Side-chain swaps in an antibody Fv against a Mesorhizobium response regulator

An arginine on one helix of the target, met by acidic side chains from the antibody, is the most distinctive residue of this site. The target is a response regulator from Mesorhizobium, possibly one domain of it, and the binder is an antibody Fv. All structures and outcomes here are computed, and none is measured in a laboratory.

Target sequence: MRKPLALIVEDEPMIVVDIEASLKQAGFAVASEPSCVRARQILALVEPDVVILDVLLQDGVSSSVAEELVARNIPFVVYSATDIEDRGEAFKAGTFVEKPADDSVLVALASSMARHPRLANTLPSG

Starting binder: VH: QVQLVESGGGVVQPGRSLRLSCAASGFTLSSYNMHWVRQAPGKGLEWVAVISSFEGDTYSVDSVKGRFTISRDNSKNTLFLQMNSLRAEDTAVYYCAKRGSDGYGRRPLDVWGQGTTVTVSS VL: QSVLTQPPSVSAAPGQKVTISCSGSSSSFGIYYLSWYQQLPGTAPKLLIYDATNRASGIPDRFSGSKSGTSTTLGITGLQTGDEADYYCGTVDFSLLRRVFGGGTKLTVL

Co-folded model of the target and the binder:
Amino acid sequence: MRKPLALIVEDEPMIVVDIEASLKQAGFAVASEPSCVRARQILALVEPDVVILDVLLQDGVSSSVAEELVARNIPFVVYSATDIEDRGEAFKAGTFVEKPADDSVLVALASSMARHPRLANTLPSG
Amino acid sequence: QVQLVESGGGVVQPGRSLRLSCAASGFTLSSYNMHWVRQAPGKGLEWVAVISSFEGDTYSVDSVKGRFTISRDNSKNTLFLQMNSLRAEDTAVYYCAKRGSDGYGRRPLDVWGQGTTVTVSS
Amino acid sequence: QSVLTQPPSVSAAPGQKVTISCSGSSSSFGIYYLSWYQQLPGTAPKLLIYDATNRASGIPDRFSGSKSGTSTTLGITGLQTGDEADYYCGTVDFSLLRRVFGGGTKLTVL
């Protein structure tokens, strides 16, 4: 069976290492990108089942990443020390978790939110 | 039926330009990430570029950055590769390819065109 | 740059089984998302296997994919002369942010 893919968009290496280890233990394949530019590029190549997204990255506010996630219906956790007020409507579609949080909180959210492979369009929506 | 047809290849001198086209039928091209992949004579496959279905963002391999531009015309359901400052190393068959649909096919290149040949020589 | 490694060639007689390995040395090797492609002489690549183990539509079950650690294997049973082709593995390199392919394996059916 295919493992669900989690993408971590976070520029602090120690945070990435901890979250990655916990997500892998929970059965995710994991990728990480430290910037908006790199996150947008990997999103052009793959479709993660869930994203853990920091608001402020080394190349600025990650609102463009959030906008893409919303447009593509990719679920995401907004994991940030920074208030998301005035940062754009897209972040509101994510589930907010204030830093610091226990990795178990992030894993539980990622596991419950992750998209799973669907059957081809043979099933009615709704 | 889903189909991709490339055109625009030819023989050109180094430093010249070519524009490759990839006509899509059976699906809406702008709904999928679309790729160019090339294959030099007797060699393996090399990914060249992608245009994202989201806002048309583009990314390419370093060896072609600044020289090649991937684009699309949604009204014509056609993908393009503008190739400037061509070098002998760019000699290859150029394929366009579609990323797979939702489900198990999301990451592979599930539909390929027949290829168009570009030869860069004096 | 991460490299997917394949043997340059394999061979076997009609009716036999072969395996073709594909291995990576870095996090770029997304073993769970790796695909296999068949390229018959003079034609474009055709998708055989996606997500390491799933056959694409219309691919006979004598083609199979398996995975272990950082390695993925294409298996072909009941070999036919029409299976002579180049076989490529491919995936997304998360470090280089691009699609990567193995160097290809030429299958000869003797």

Binder residues carry H: for the heavy chain or L: for the light, numbered sequentially along each chain; target residues have no prefix. At the start, that arginine, R40, forms salt bridges with H:E55 and H:D57, while L:V92, L:F94 and L:L97 cover a nonpolar patch around I42, L45 and V46. Each design makes one swap in the parent, the best design so far.

1. With H:S52->Y on the binder, predicted affinity falls far below the parent's. The CDR-H2 serine only grazes A44 and E68. The tyrosine design cannot be placed reliably on the target, so its contacts are unknown, but a ring may be too bulky for this spot. Serine stays.

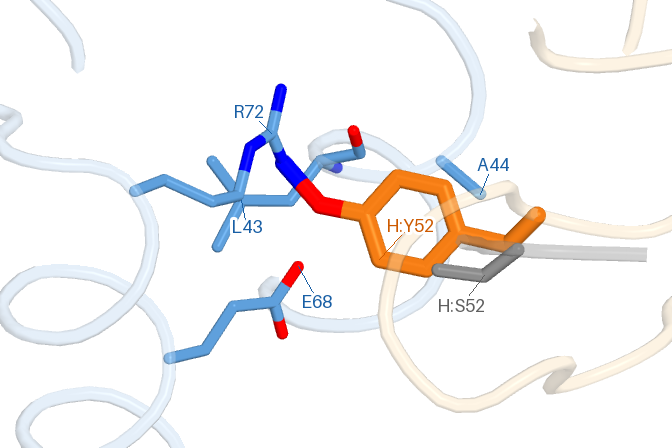
H:S52->Y near L43, A44, E68 and R72, with the old side chain gray, the new one orange and target residues blue. Here and below, any dashes link polar atoms that lie close in one sampled model; the text goes by what most predictions agree on, which may be fewer bonds.

2. The binder with L:Y33->W is predicted to be a hit comparable to the parent. In CDR-L1, tyrosine rests against L5 and A29 and hydrogen-bonds to the L5 backbone, whereas tryptophan lies against K3 and A29. L:Y32 loses its hydrogen bond to K3, but H:G105 gains a backbone bond with E47 and H:Y32 reaches P124. These changes may cancel, and the swap is not kept.

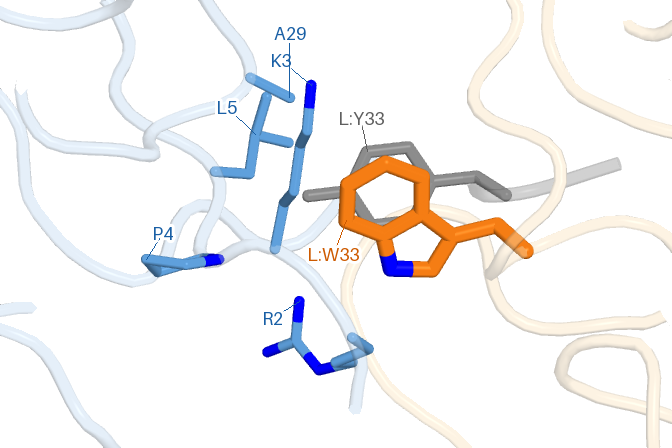
L:Y33->W beside K3, L5 and A29.

3. Modelling of L:S95->M gives unaltered binding to the target. This CDR-L3 position hydrogen-bonds to R38 through its own backbone, and methionine preserves that bond, which probably explains the tolerance. The parent stands.

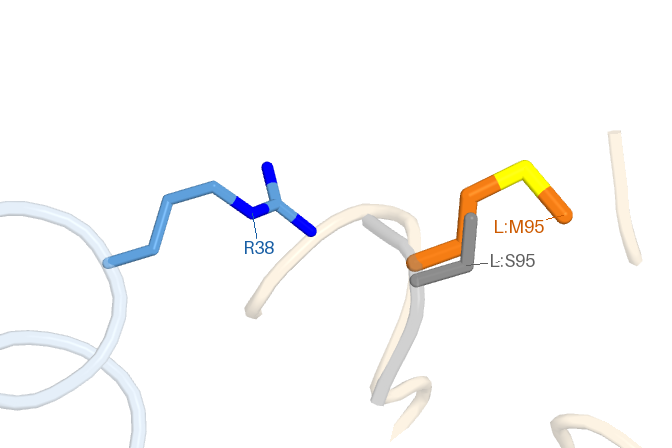
L:S95->M next to R38.

4. Binding is computed for H:Y104->W, which neither helps nor hurts. The CDR-H3 tyrosine only brushes P117, and tryptophan meets N121 just as lightly. Neither ring appears to bury enough surface to matter, and tyrosine remains.

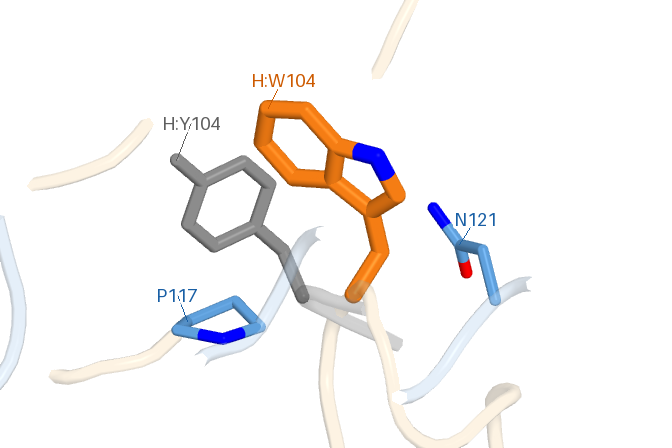
H:Y104->W with P117 and N121.

5. The H:Y59->M variant has sharply decreased predicted affinity relative to the parent. The CDR-H2 tyrosine lies against Q41 and A44, and with methionine no trustworthy arrangement of the complex emerges. A flat, rigid ring plausibly covers this helix face in a way that a flexible chain cannot. The swap is dropped.

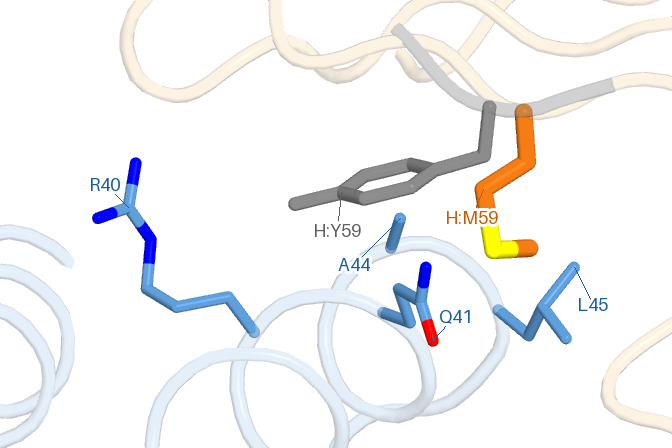
H:Y59->M facing R40, Q41, A44 and L45.

6. Carrying L:Y32->D, the binder is a stronger predicted hit than the parent. Tyrosine touches K3 and hydrogen-bonds to it; aspartate keeps the contact without the bond. A negative charge in CDR-L1 may suit the basic R2 and K3, although no salt bridge from it appears. Elsewhere, L:F94 trades V46 for L5 and H:R99 is no longer close to the like-charged R72, so the benefit could be partly indirect. This design becomes the parent.

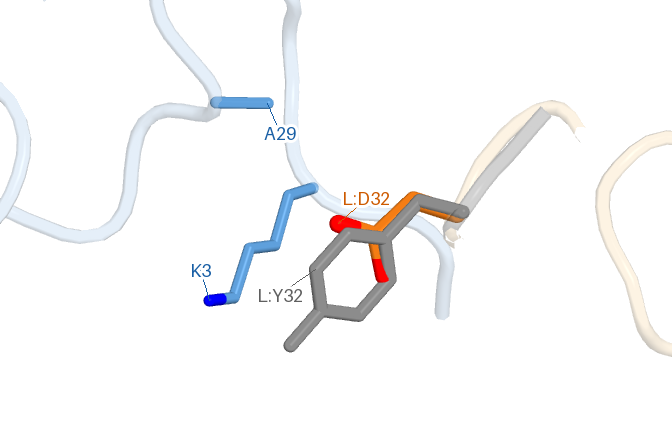
L:Y32->D beside K3 and A29.

7. For L:L97->R, the model predicts impaired binding. The CDR-L3 leucine sits among E33, R38, Q41 and I42, with its backbone hydrogen-bonded to Q41. Arginine keeps all this and adds a salt bridge to E33, but it brings positive charge next to R38, and L:S95 loses its bond to that residue. Repulsion probably outweighs the new ion pair, a reason to inspect every neighbour of an added charge. Leucine stays.

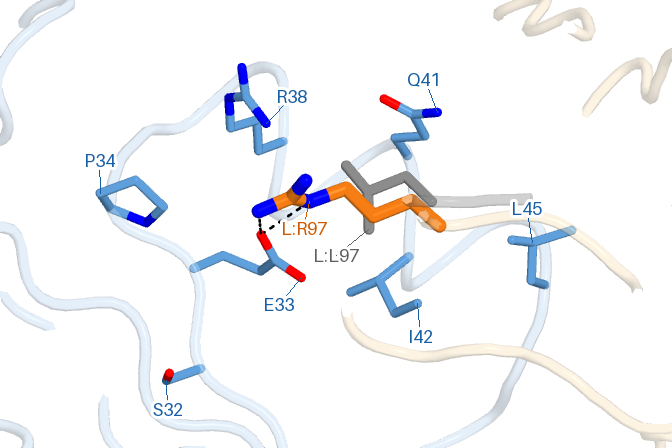
L:L97->R among E33, R38, Q41 and I42.

8. Evaluation of H:R106->Y predicts that it helps binding. This CDR-H3 position gives up a salt bridge with E47 and lays a ring against V46. H:R99 takes over the pairing with E47 and H:Y104 reaches R2, while H:N33 loses packing with A44, as do L:Y33 and L:D51 with R2. The likely gain is that nonpolar surface is covered while E47 still has a partner. The swap is carried forward.

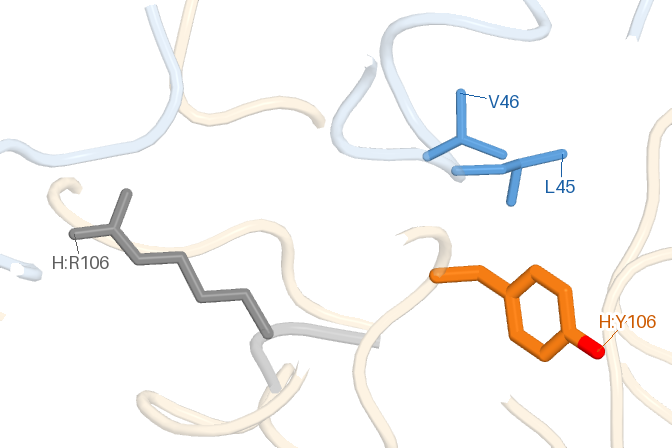
H:R106->Y near L45 and V46, with the old binder laid onto the new pose.

9. With L:Y33->N, computed affinity matches the parent's. Tyrosine contacts L5 and A29 and hydrogen-bonds to the backbone of K3 and L5, while the shorter asparagine scarcely reaches K3 and A29. L:D51 regains packing with R2, but H:F54 leaves R40 and H:Y106 leaves V46. The contacts do not explain why these losses cost so little. The parent is unchanged.

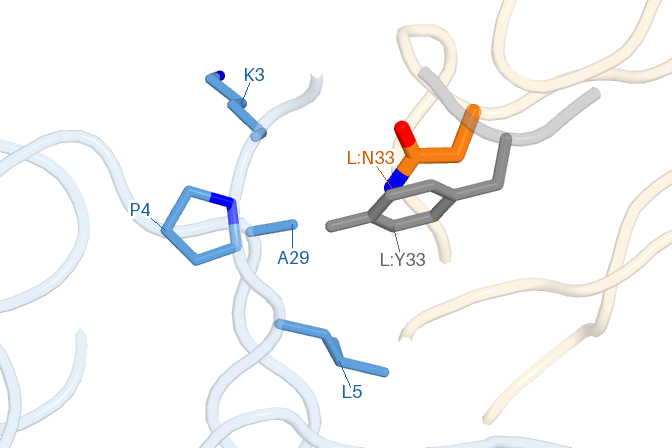
L:Y33->N with K3, P4, L5 and A29.

10. The binder bearing H:R107->G is modelled as a hit on a par with the parent. The CDR-H3 arginine leans on E47 but also lies near the positive R118; glycine makes no lasting contact. The pose shifts, bringing H:Y106 onto L5, L:Y33 onto R2 and H:R99 near R72. Arginine seems to give little net benefit, though it stays in the parent.

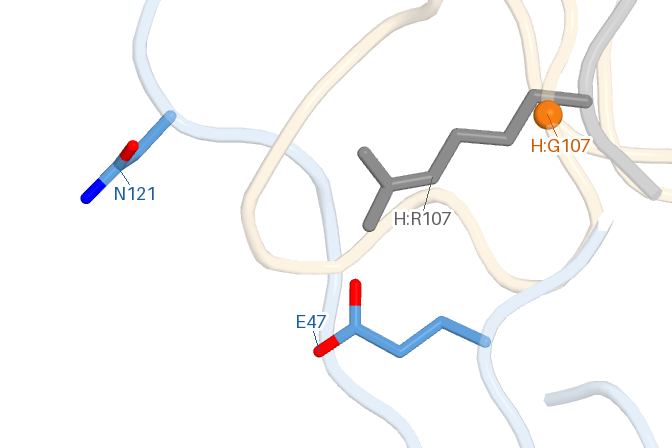
H:R107->G near E47 and N121.

11. The prediction for H:Y104->M is unchanged binding. Tyrosine touches R2 in this parent, and methionine finds no steady partner. L:Y33 and L:D51 close in on R2 instead, the latter with a salt bridge, while H:R99 loses its bridge to E47. The exchange appears roughly even, and the swap is set aside.

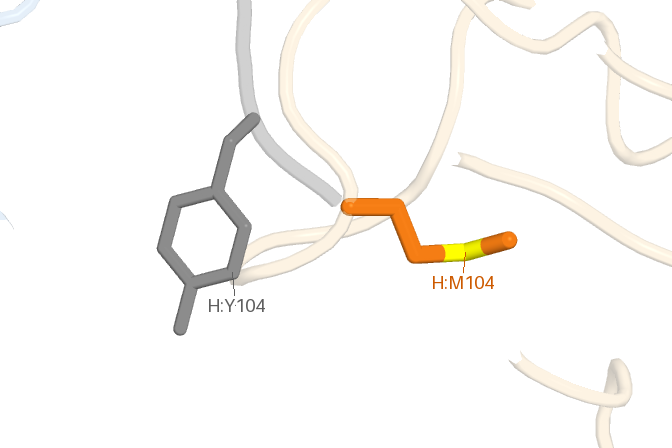
H:Y104->M, with the old binder laid onto the new pose.

12. Binding is modelled for L:L97->Y, which brings neither gain nor loss. Tyrosine retains leucine's packing with R38, Q41 and I42, and also touches and hydrogen-bonds to E33. Its backbone bond to Q41 disappears, as does that from L:S95 to R38. A large neutral residue is thus tolerated, suggesting that charge was arginine's problem in design 7. Leucine is retained.

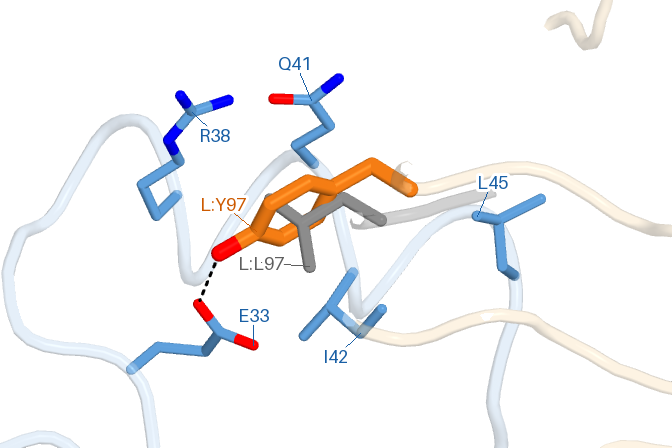
L:L97->Y among E33, R38, Q41 and I42.

13. The H:R107->F variant has increased predicted affinity relative to the parent. Where arginine lies by E47 and R118, phenylalanine settles onto L5 and V46. The binder shifts, H:R99 loses its salt bridge to E47, and H:Y106 gains contact with L45 and E47 and a hydrogen bond to R72. Since glycine also removes the charge without helping, the gain probably comes from the ring's nonpolar packing and the accompanying shift. This is the new parent.

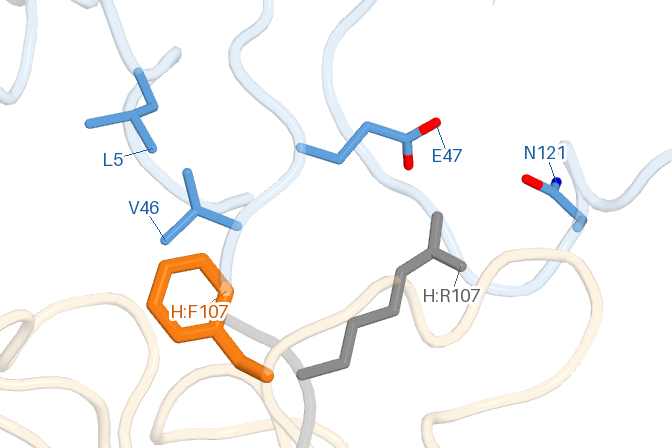
H:R107->F with L5, V46, E47 and N121.

14. With H:P108->T, the binder is expected to be much the same hit as the parent. Neither residue makes persistent contact from this CDR-H3 position, although L:F94 loses touch with V46 after the swap. The loop apparently does not depend on proline's rigidity. The parent stands.

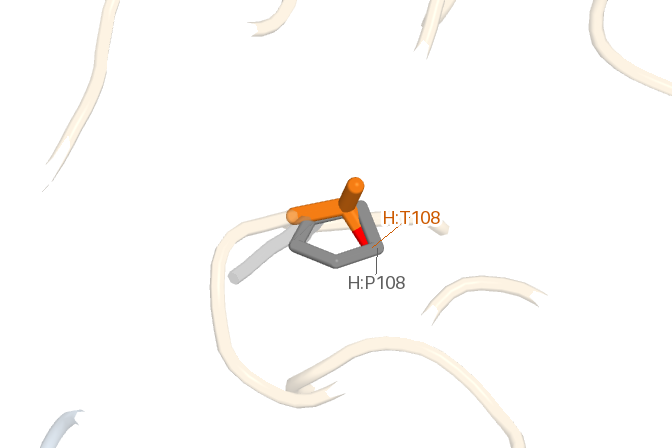
Close-up of H:P108->T.

15. Model output for H:Y106->F indicates unaltered binding. Both rings lie against L45, V46, E47 and R72, but phenylalanine lacks the hydroxyl and loses the hydrogen bond to R72. This close comparison suggests that the ring supplies most of the position's value. Tyrosine stays.

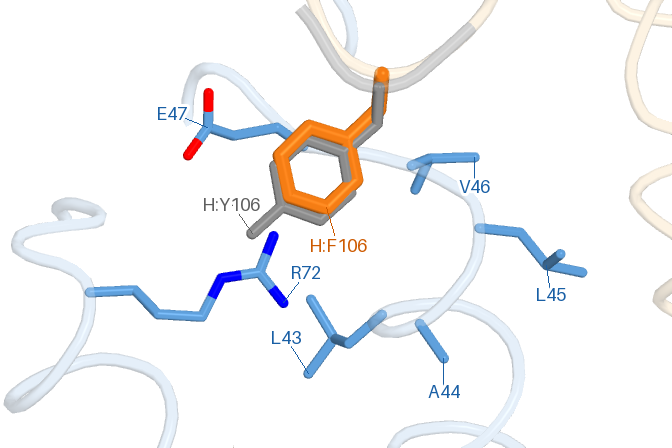
H:Y106->F against L45, V46, E47 and R72.

16. Binding is evaluated for H:F54->N, which is predicted neither to help nor to hurt. The CDR-H2 phenylalanine spans R40, E67, E68 and A71. Asparagine touches only E68, and H:D57 comes near that same acidic residue. Perhaps a ring earns little on such a charged surface, however broad the contact looks. The swap is not adopted.

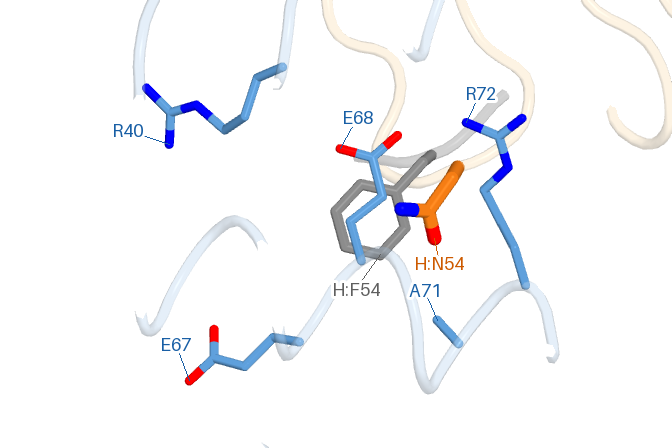
H:F54->N near R40, E67, E68 and A71.

The best of the series is design 13, which combines L:Y32->D, H:R106->Y and H:R107->F. Its predicted binding ranks far above the start's, and its interface is modelled with confidence.

Final binder: VH: QVQLVESGGGVVQPGRSLRLSCAASGFTLSSYNMHWVRQAPGKGLEWVAVISSFEGDTYSVDSVKGRFTISRDNSKNTLFLQMNSLRAEDTAVYYCAKRGSDGYGYFPLDVWGQGTTVTVSS VL: QSVLTQPPSVSAAPGQKVTISCSGSSSSFGIDYLSWYQQLPGTAPKLLIYDATNRASGIPDRFSGSKSGTSTTLGITGLQTGDEADYYCGTVDFSLLRRVFGGGTKLTVL

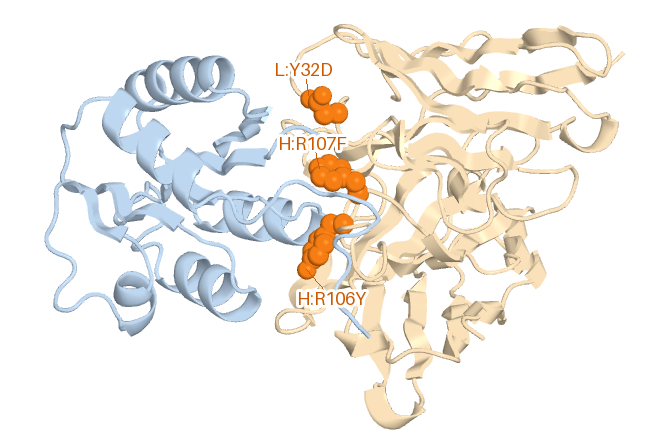
The whole final complex, with the target pale blue, the binder pale orange and side chains that differ from the start as orange spheres.

Against this target, the predictions favor covering the nonpolar patch of L5, I42, L45 and V46. That means tyrosine or phenylalanine at H:106 and phenylalanine at H:107, alongside L:V92, L:F94 and an uncharged leucine or tyrosine at L:97. Around the patch they favor aspartate over tyrosine at L:32, next to K3. L:D51 pairs with R2, and H:E55 and H:D57 with R40, although no swap tests those acids.

The predictions also favor keeping the small serine at H:52 and the tyrosine at H:59, both near A44, while L:33, L:95, H:54, H:104 and H:108 tolerate the replacements tried. They argue against a bulky ring at H:52, methionine in place of the ring at H:59, a positive charge at L:97 beside R38, and arginine at H:106 or H:107, where an aromatic side chain can reach nonpolar surface.